Nanobody variants against a SpoIIAA-like protein

A surface crowded with charges is hard to bind, because every charged group that gets covered gives up water and needs something in return. The site on this SpoIIAA-like protein from Eubacteriales is such a surface: mostly helical and rich in carboxylates, with basic and a few hydrophobic side chains mixed in.

The target sequence: MRDAQNNVIIRESFSMAFQGGEIWFCQLDALYEEKELVMEKFHKDMDSIRRPSATGLVGINLNQTAVDREMAAEIANRLIEFEKLRRVVFVGVNRKIKHVIKKQLSHSGKTIGFLYTFIEDFEKAKLWLVGKQ

The starting nanobody: EVQLVESGGGLVQPGGSLTLSCAASAFNVRYRLMAWYRQAPGKKRELVAGIDVYGTTYYDDSVKGRFTISRDNAKNSVYLQMNSLRAEDTAVYYCARARYNNFDEDLGVWGQGTLVTVSS

Every complex here was modelled and every outcome predicted from those models, with nothing measured. Numbering runs sequentially along each chain, following no antibody scheme, and all changes were made in the binder.

Changing R to Q at position 97, in CDR3, was predicted to be severely detrimental to binding relative to the start. The arginine had formed a salt bridge with target E81, which neutral glutamine cannot do. The variant had no reliable pose, plausibly for want of that charge pair, and R97 stayed.

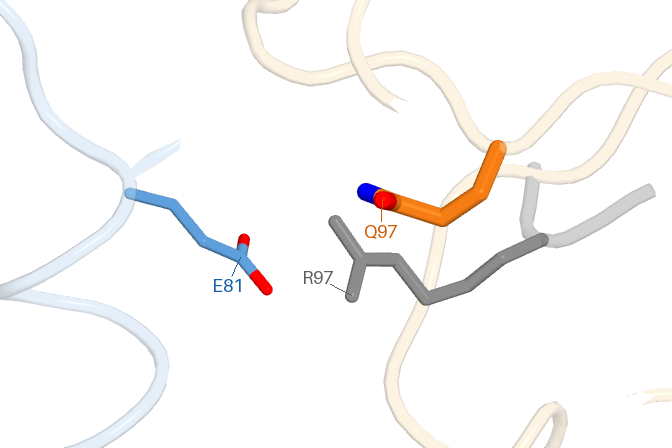
R to Q at position 97 beside target E81, with the old side chain gray, the new one orange and the target residue blue. Each close-up shows one of several predicted models, with close polar atoms joined by dashes; a bond that most other predictions lack is treated as absent in the text.

With Y to Q at position 100, modelled binding appeared greatly diminished. The tyrosine had rested against target E40, H43 and K44 while its backbone hydrogen-bonded to D47. The glutamine variant could not be placed with confidence, suggesting that the broad ring helped seat CDR3, and it was dropped.

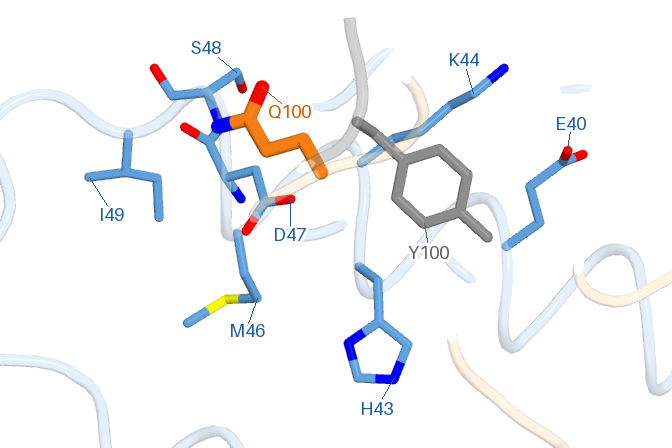
Y to Q at position 100, overlaid on the earlier pose near target E40, H43, K44 and D47.

Changing R to Y at position 32, in CDR1, made a tighter predicted binder than the start. Arginine had touched target H43 but lay near the like charge of R78. Tyrosine kept the H43 contact and both packed against and hydrogen-bonded to target E74, so it probably replaced a repulsion with a useful partnership. Binder Y31 also gained a backbone hydrogen bond to target H43, while binder R99 lost its bond to the target backbone at D47. This became the best design so far.

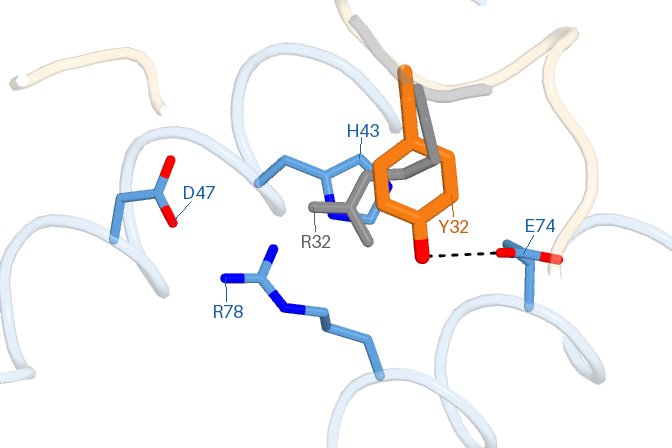
R to Y at position 32, with target H43, D47, E74 and R78.

In that design, F to N at position 27 lowered predicted binding sharply and was discarded. The phenylalanine had only grazed target E74, yet the variant found no dependable pose. The contacts do not explain this; the ring may have supported the shape of CDR1.

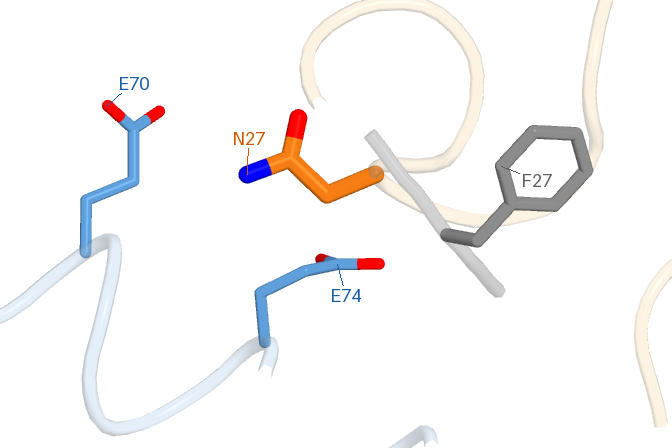
F to N at position 27, overlaid on the earlier pose near target E70 and E74.

The prediction placed R to Y at position 99 far above the best design so far. Both side chains lay against target D47 and R50, but tyrosine did so without bringing a positive charge up to R50, which likely explains the gain. Binder F103 also picked up contact with target P52. Y99 was carried forward alongside Y32.

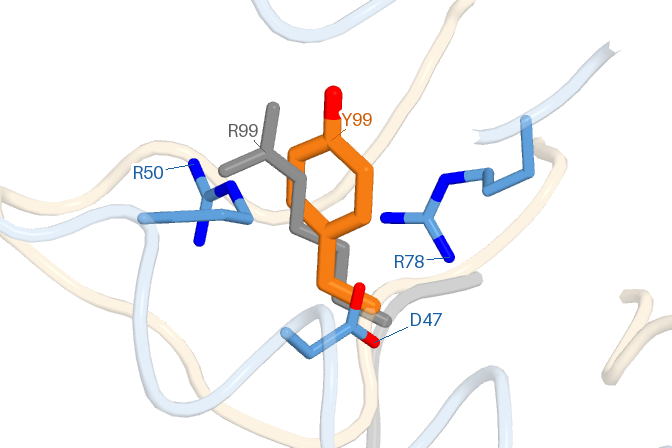
R to Y at position 99, with target D47, R50 and R78.

When A to G at position 26, Y to W at 100 and N to R at 101 went in together, expected affinity fell steeply. Alanine had only brushed target N77, but the tyrosine had covered target E40, H43, K44 and D47, and the asparagine had hydrogen-bonded to target R50 and the D47 backbone. No convincing complex emerged, and the set was dropped. An oversized ring or a positive charge beside R50 could be responsible, but neither was isolated.

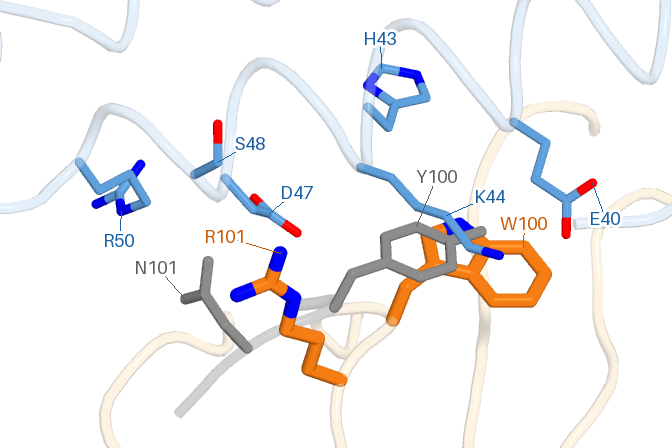
Y to W at position 100 and N to R at 101, with target E40, H43, K44, D47 and R50.

Changing R to N at position 30 was predicted to be very harmful to binding. The arginine, paired with target E70 at the start, now formed a salt bridge with target E36. Asparagine has neither its reach nor its charge, which may be why the pose became uncertain. R30 stayed.

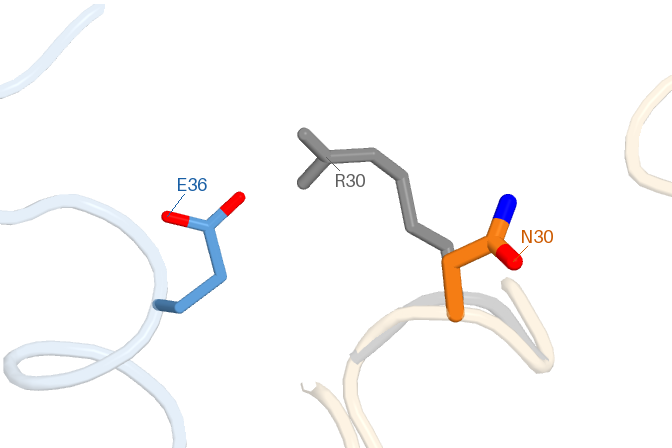
R to N at position 30, overlaid on the earlier pose near target E36.

With Y to R at both positions 32 and 99, plus N to G at 101, computed binding appeared much weaker, and no trustworthy pose remained. This rejected variant restored the arginines that had sat near target R78 and R50, and removed the side chain bonding to target D47 and R50. The reversals probably hurt, leaving the glycine's share unknown.

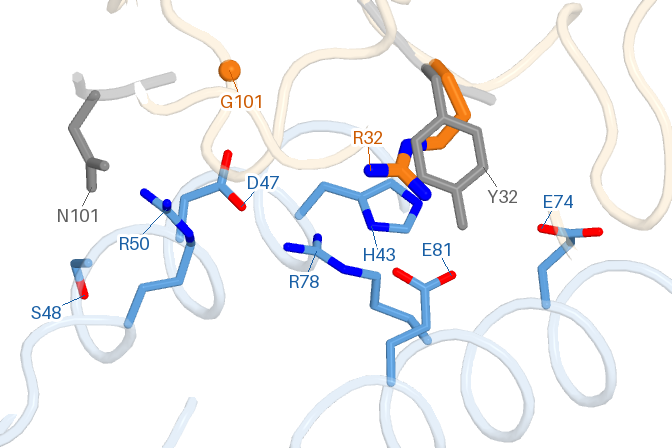
Y to R at position 32 and N to G at 101, overlaid on the earlier pose near target H43, D47, R50, E74 and R78.

Changing Y to H at position 99 made a looser predicted binder, so tyrosine stayed. Histidine still lay against target D47 and R50 and even added a hydrogen bond to R50, while binder Y54 lost its bond to the target backbone at L37. Perhaps the larger ring was worth more than an exposed hydrogen bond competing with water.

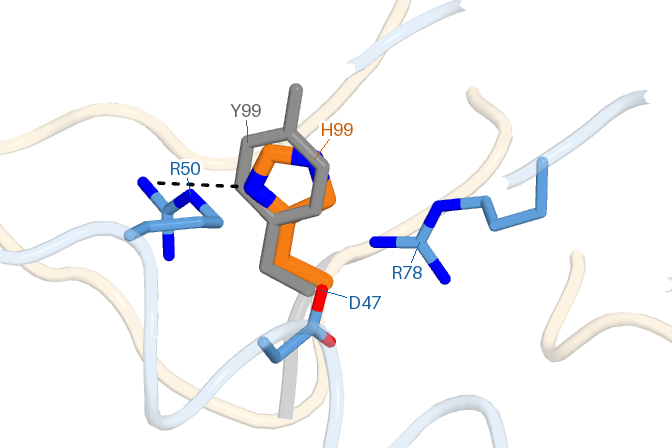
Y to H at position 99, with target D47, R50 and R78.

Together, Y to R at position 32, R to K at 97 and N to T at 101 lowered predicted binding drastically and were set aside. The original side chains had bonded to target E74, to E81, and to D47 and R50, respectively; the variant had no credible pose. With the unfavorable arginine back at 32, this said little about whether lysine or threonine alone would be tolerated.

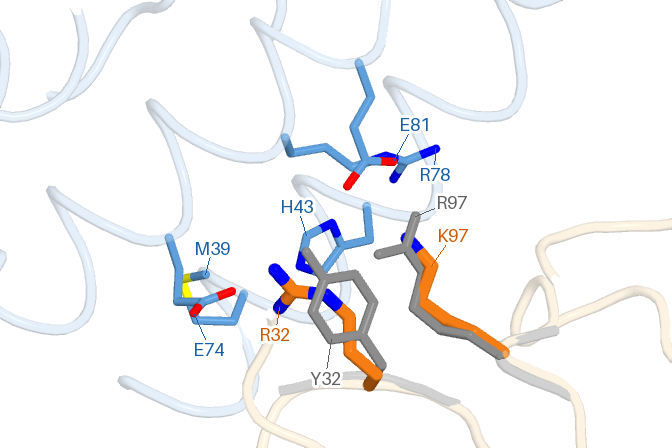
Y to R at position 32 and R to K at 97, overlaid on the earlier pose near target H43, E74, R78 and E81.

Modelling placed Y to W at positions 32 and 99, combined with Y to F at 100, far below the best design so far, which was retained. The tyrosines had spanned the target from E40 to R50 and reached E74. Although every replacement was aromatic, the binder could not be positioned reliably, so ring size or hydroxyl groups apparently mattered somewhere among them.

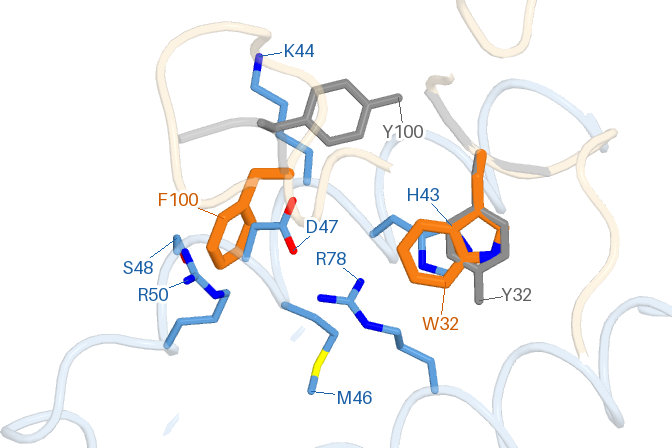
Y to F at position 100 and Y to W at 32, overlaid on the earlier pose near target H43, K44, D47 and R78.

When Y to F at position 100 went in alone, expected affinity again fell steeply. Phenylalanine kept contact with target E40 and K44 and the backbone bond to D47, but no longer packed against H43 or D47. Next door, binder N101 lost its hold on target D47 and R50. The hydroxyl may therefore have helped position both ring and loop, and tyrosine stayed.

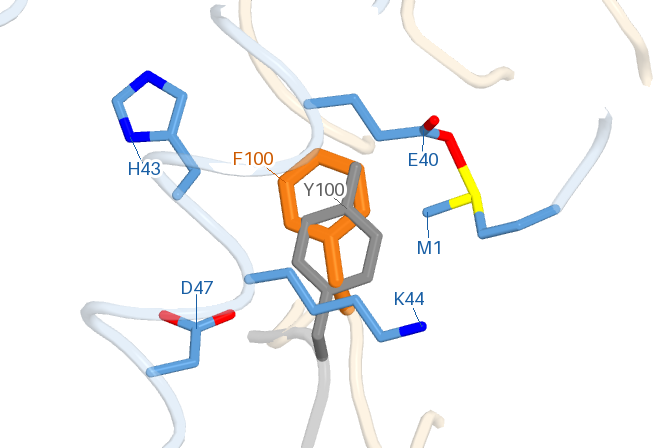
Y to F at position 100, with target E40, H43, K44 and D47.

Changing N to T at position 28 was predicted to be roughly neutral for binding. Threonine gave up a hydrogen bond to target E70 and packing against E74 but kept the backbone bond to E74, suggesting that the side-chain contacts added little. The best design so far kept its asparagine.

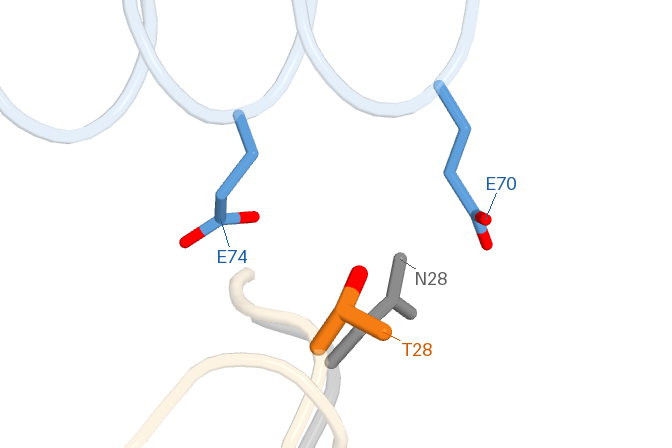
N to T at position 28, with target E70 and E74.

With Y to W at positions 32 and 54 and D to A at 106, modelled binding appeared enhanced. Binder W32 kept the tyrosine's contacts with target H43 and E74 and extended to N77 and R78. In CDR2, W54 lay across target E36, L37 and E40, exchanging a hydrogen bond to the L37 backbone for one to E40. Alanine gave up the aspartate's salt bridge with target R50, but binder E105 took it over, and binder L107 gained contact with target R78. Broader packing by the indoles plausibly outweighed the loss of CDR1 hydrogen bonds to target E70, though no single change can be credited. All three were carried forward.

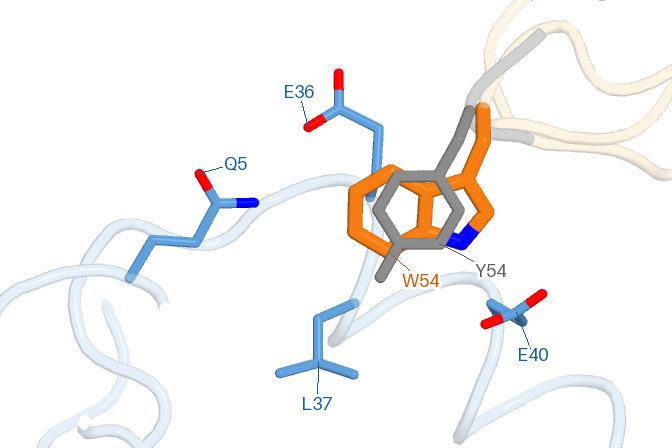
Y to W at position 54, with target Q5, E36, L37 and E40.

Changing Y to D at position 100 made a far looser predicted binder and was rejected. Aspartate made no lasting target contact, losing the packing against target E40, H43 and K44 and even the backbone bond to D47. A short carboxylate is probably ill suited to a patch flanked by two acids.

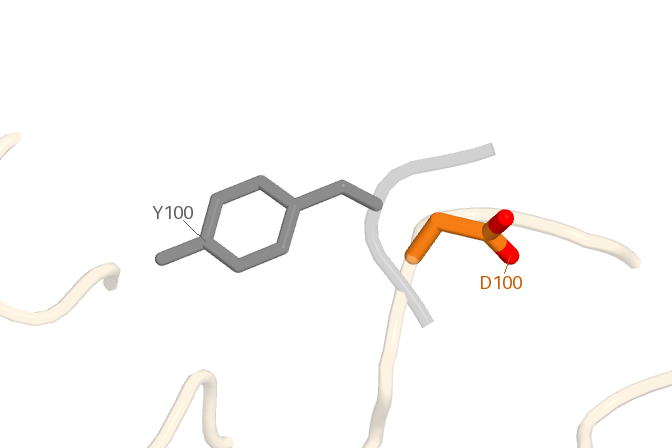
Y to D at position 100, with the old binder overlaid on the new pose and no target residue close enough to draw.

Combining F to N at position 27, V to H at 53 and W to L at 54 lowered predicted binding heavily and left no well-defined complex. The valine and tryptophan had together covered target E36, L37 and E40. Since the change at 27 had been very damaging alone, the CDR2 changes could not be judged, and none was kept.

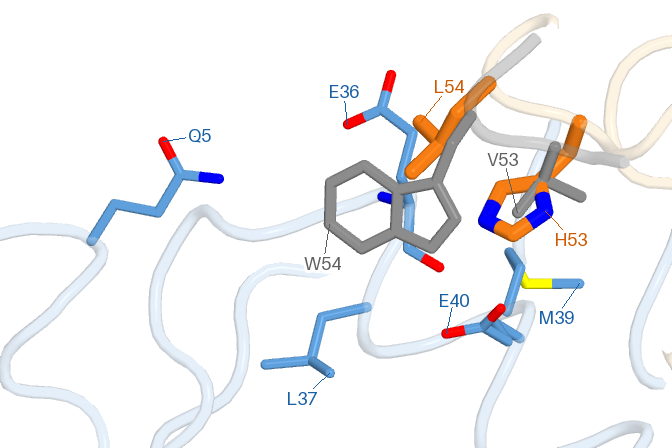
W to L at position 54 and V to H at 53, overlaid on the earlier pose near target E36, L37 and E40.

The best design overall carried R to W at position 32, Y to W at 54, R to Y at 99 and D to A at 106. Its interface was confidently modelled, and its predicted binding was far better than the start's.

Its sequence: EVQLVESGGGLVQPGGSLTLSCAASAFNVRYWLMAWYRQAPGKKRELVAGIDVWGTTYYDDSVKGRFTISRDNAKNSVYLQMNSLRAEDTAVYYCARAYYNNFDEALGVWGQGTLVTVSS

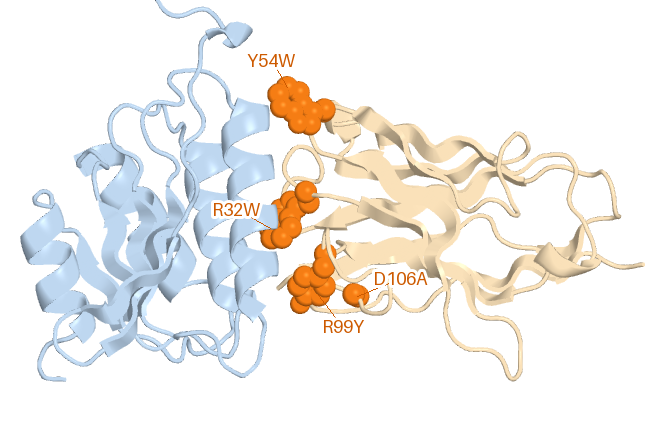
The final complex, with the target pale blue, the binder pale orange and side chains that differ from the start as orange spheres.

Against this target, the predictions favor aromatic rings laid across the charged helices, with arginines placed where they can pair with glutamates. On the binder, that means tyrosine at 100, where even phenylalanine fell far short, and tyrosine at 99. Position 32 favors a ring that can donate a hydrogen bond, and tryptophans at 32 and 54 did best in company with alanine at 106. The models also favor keeping binder R30 and R97 for target E36 and E81, and binder F27 despite its sparse contact. Binder Y31 and N101 sat in the interface but were never changed alone, while position 28 tolerated threonine. The predictions argue against arginine at 32 or 99, near target R78 and R50, against an acid at 100, and against assuming that one aromatic can stand in for another.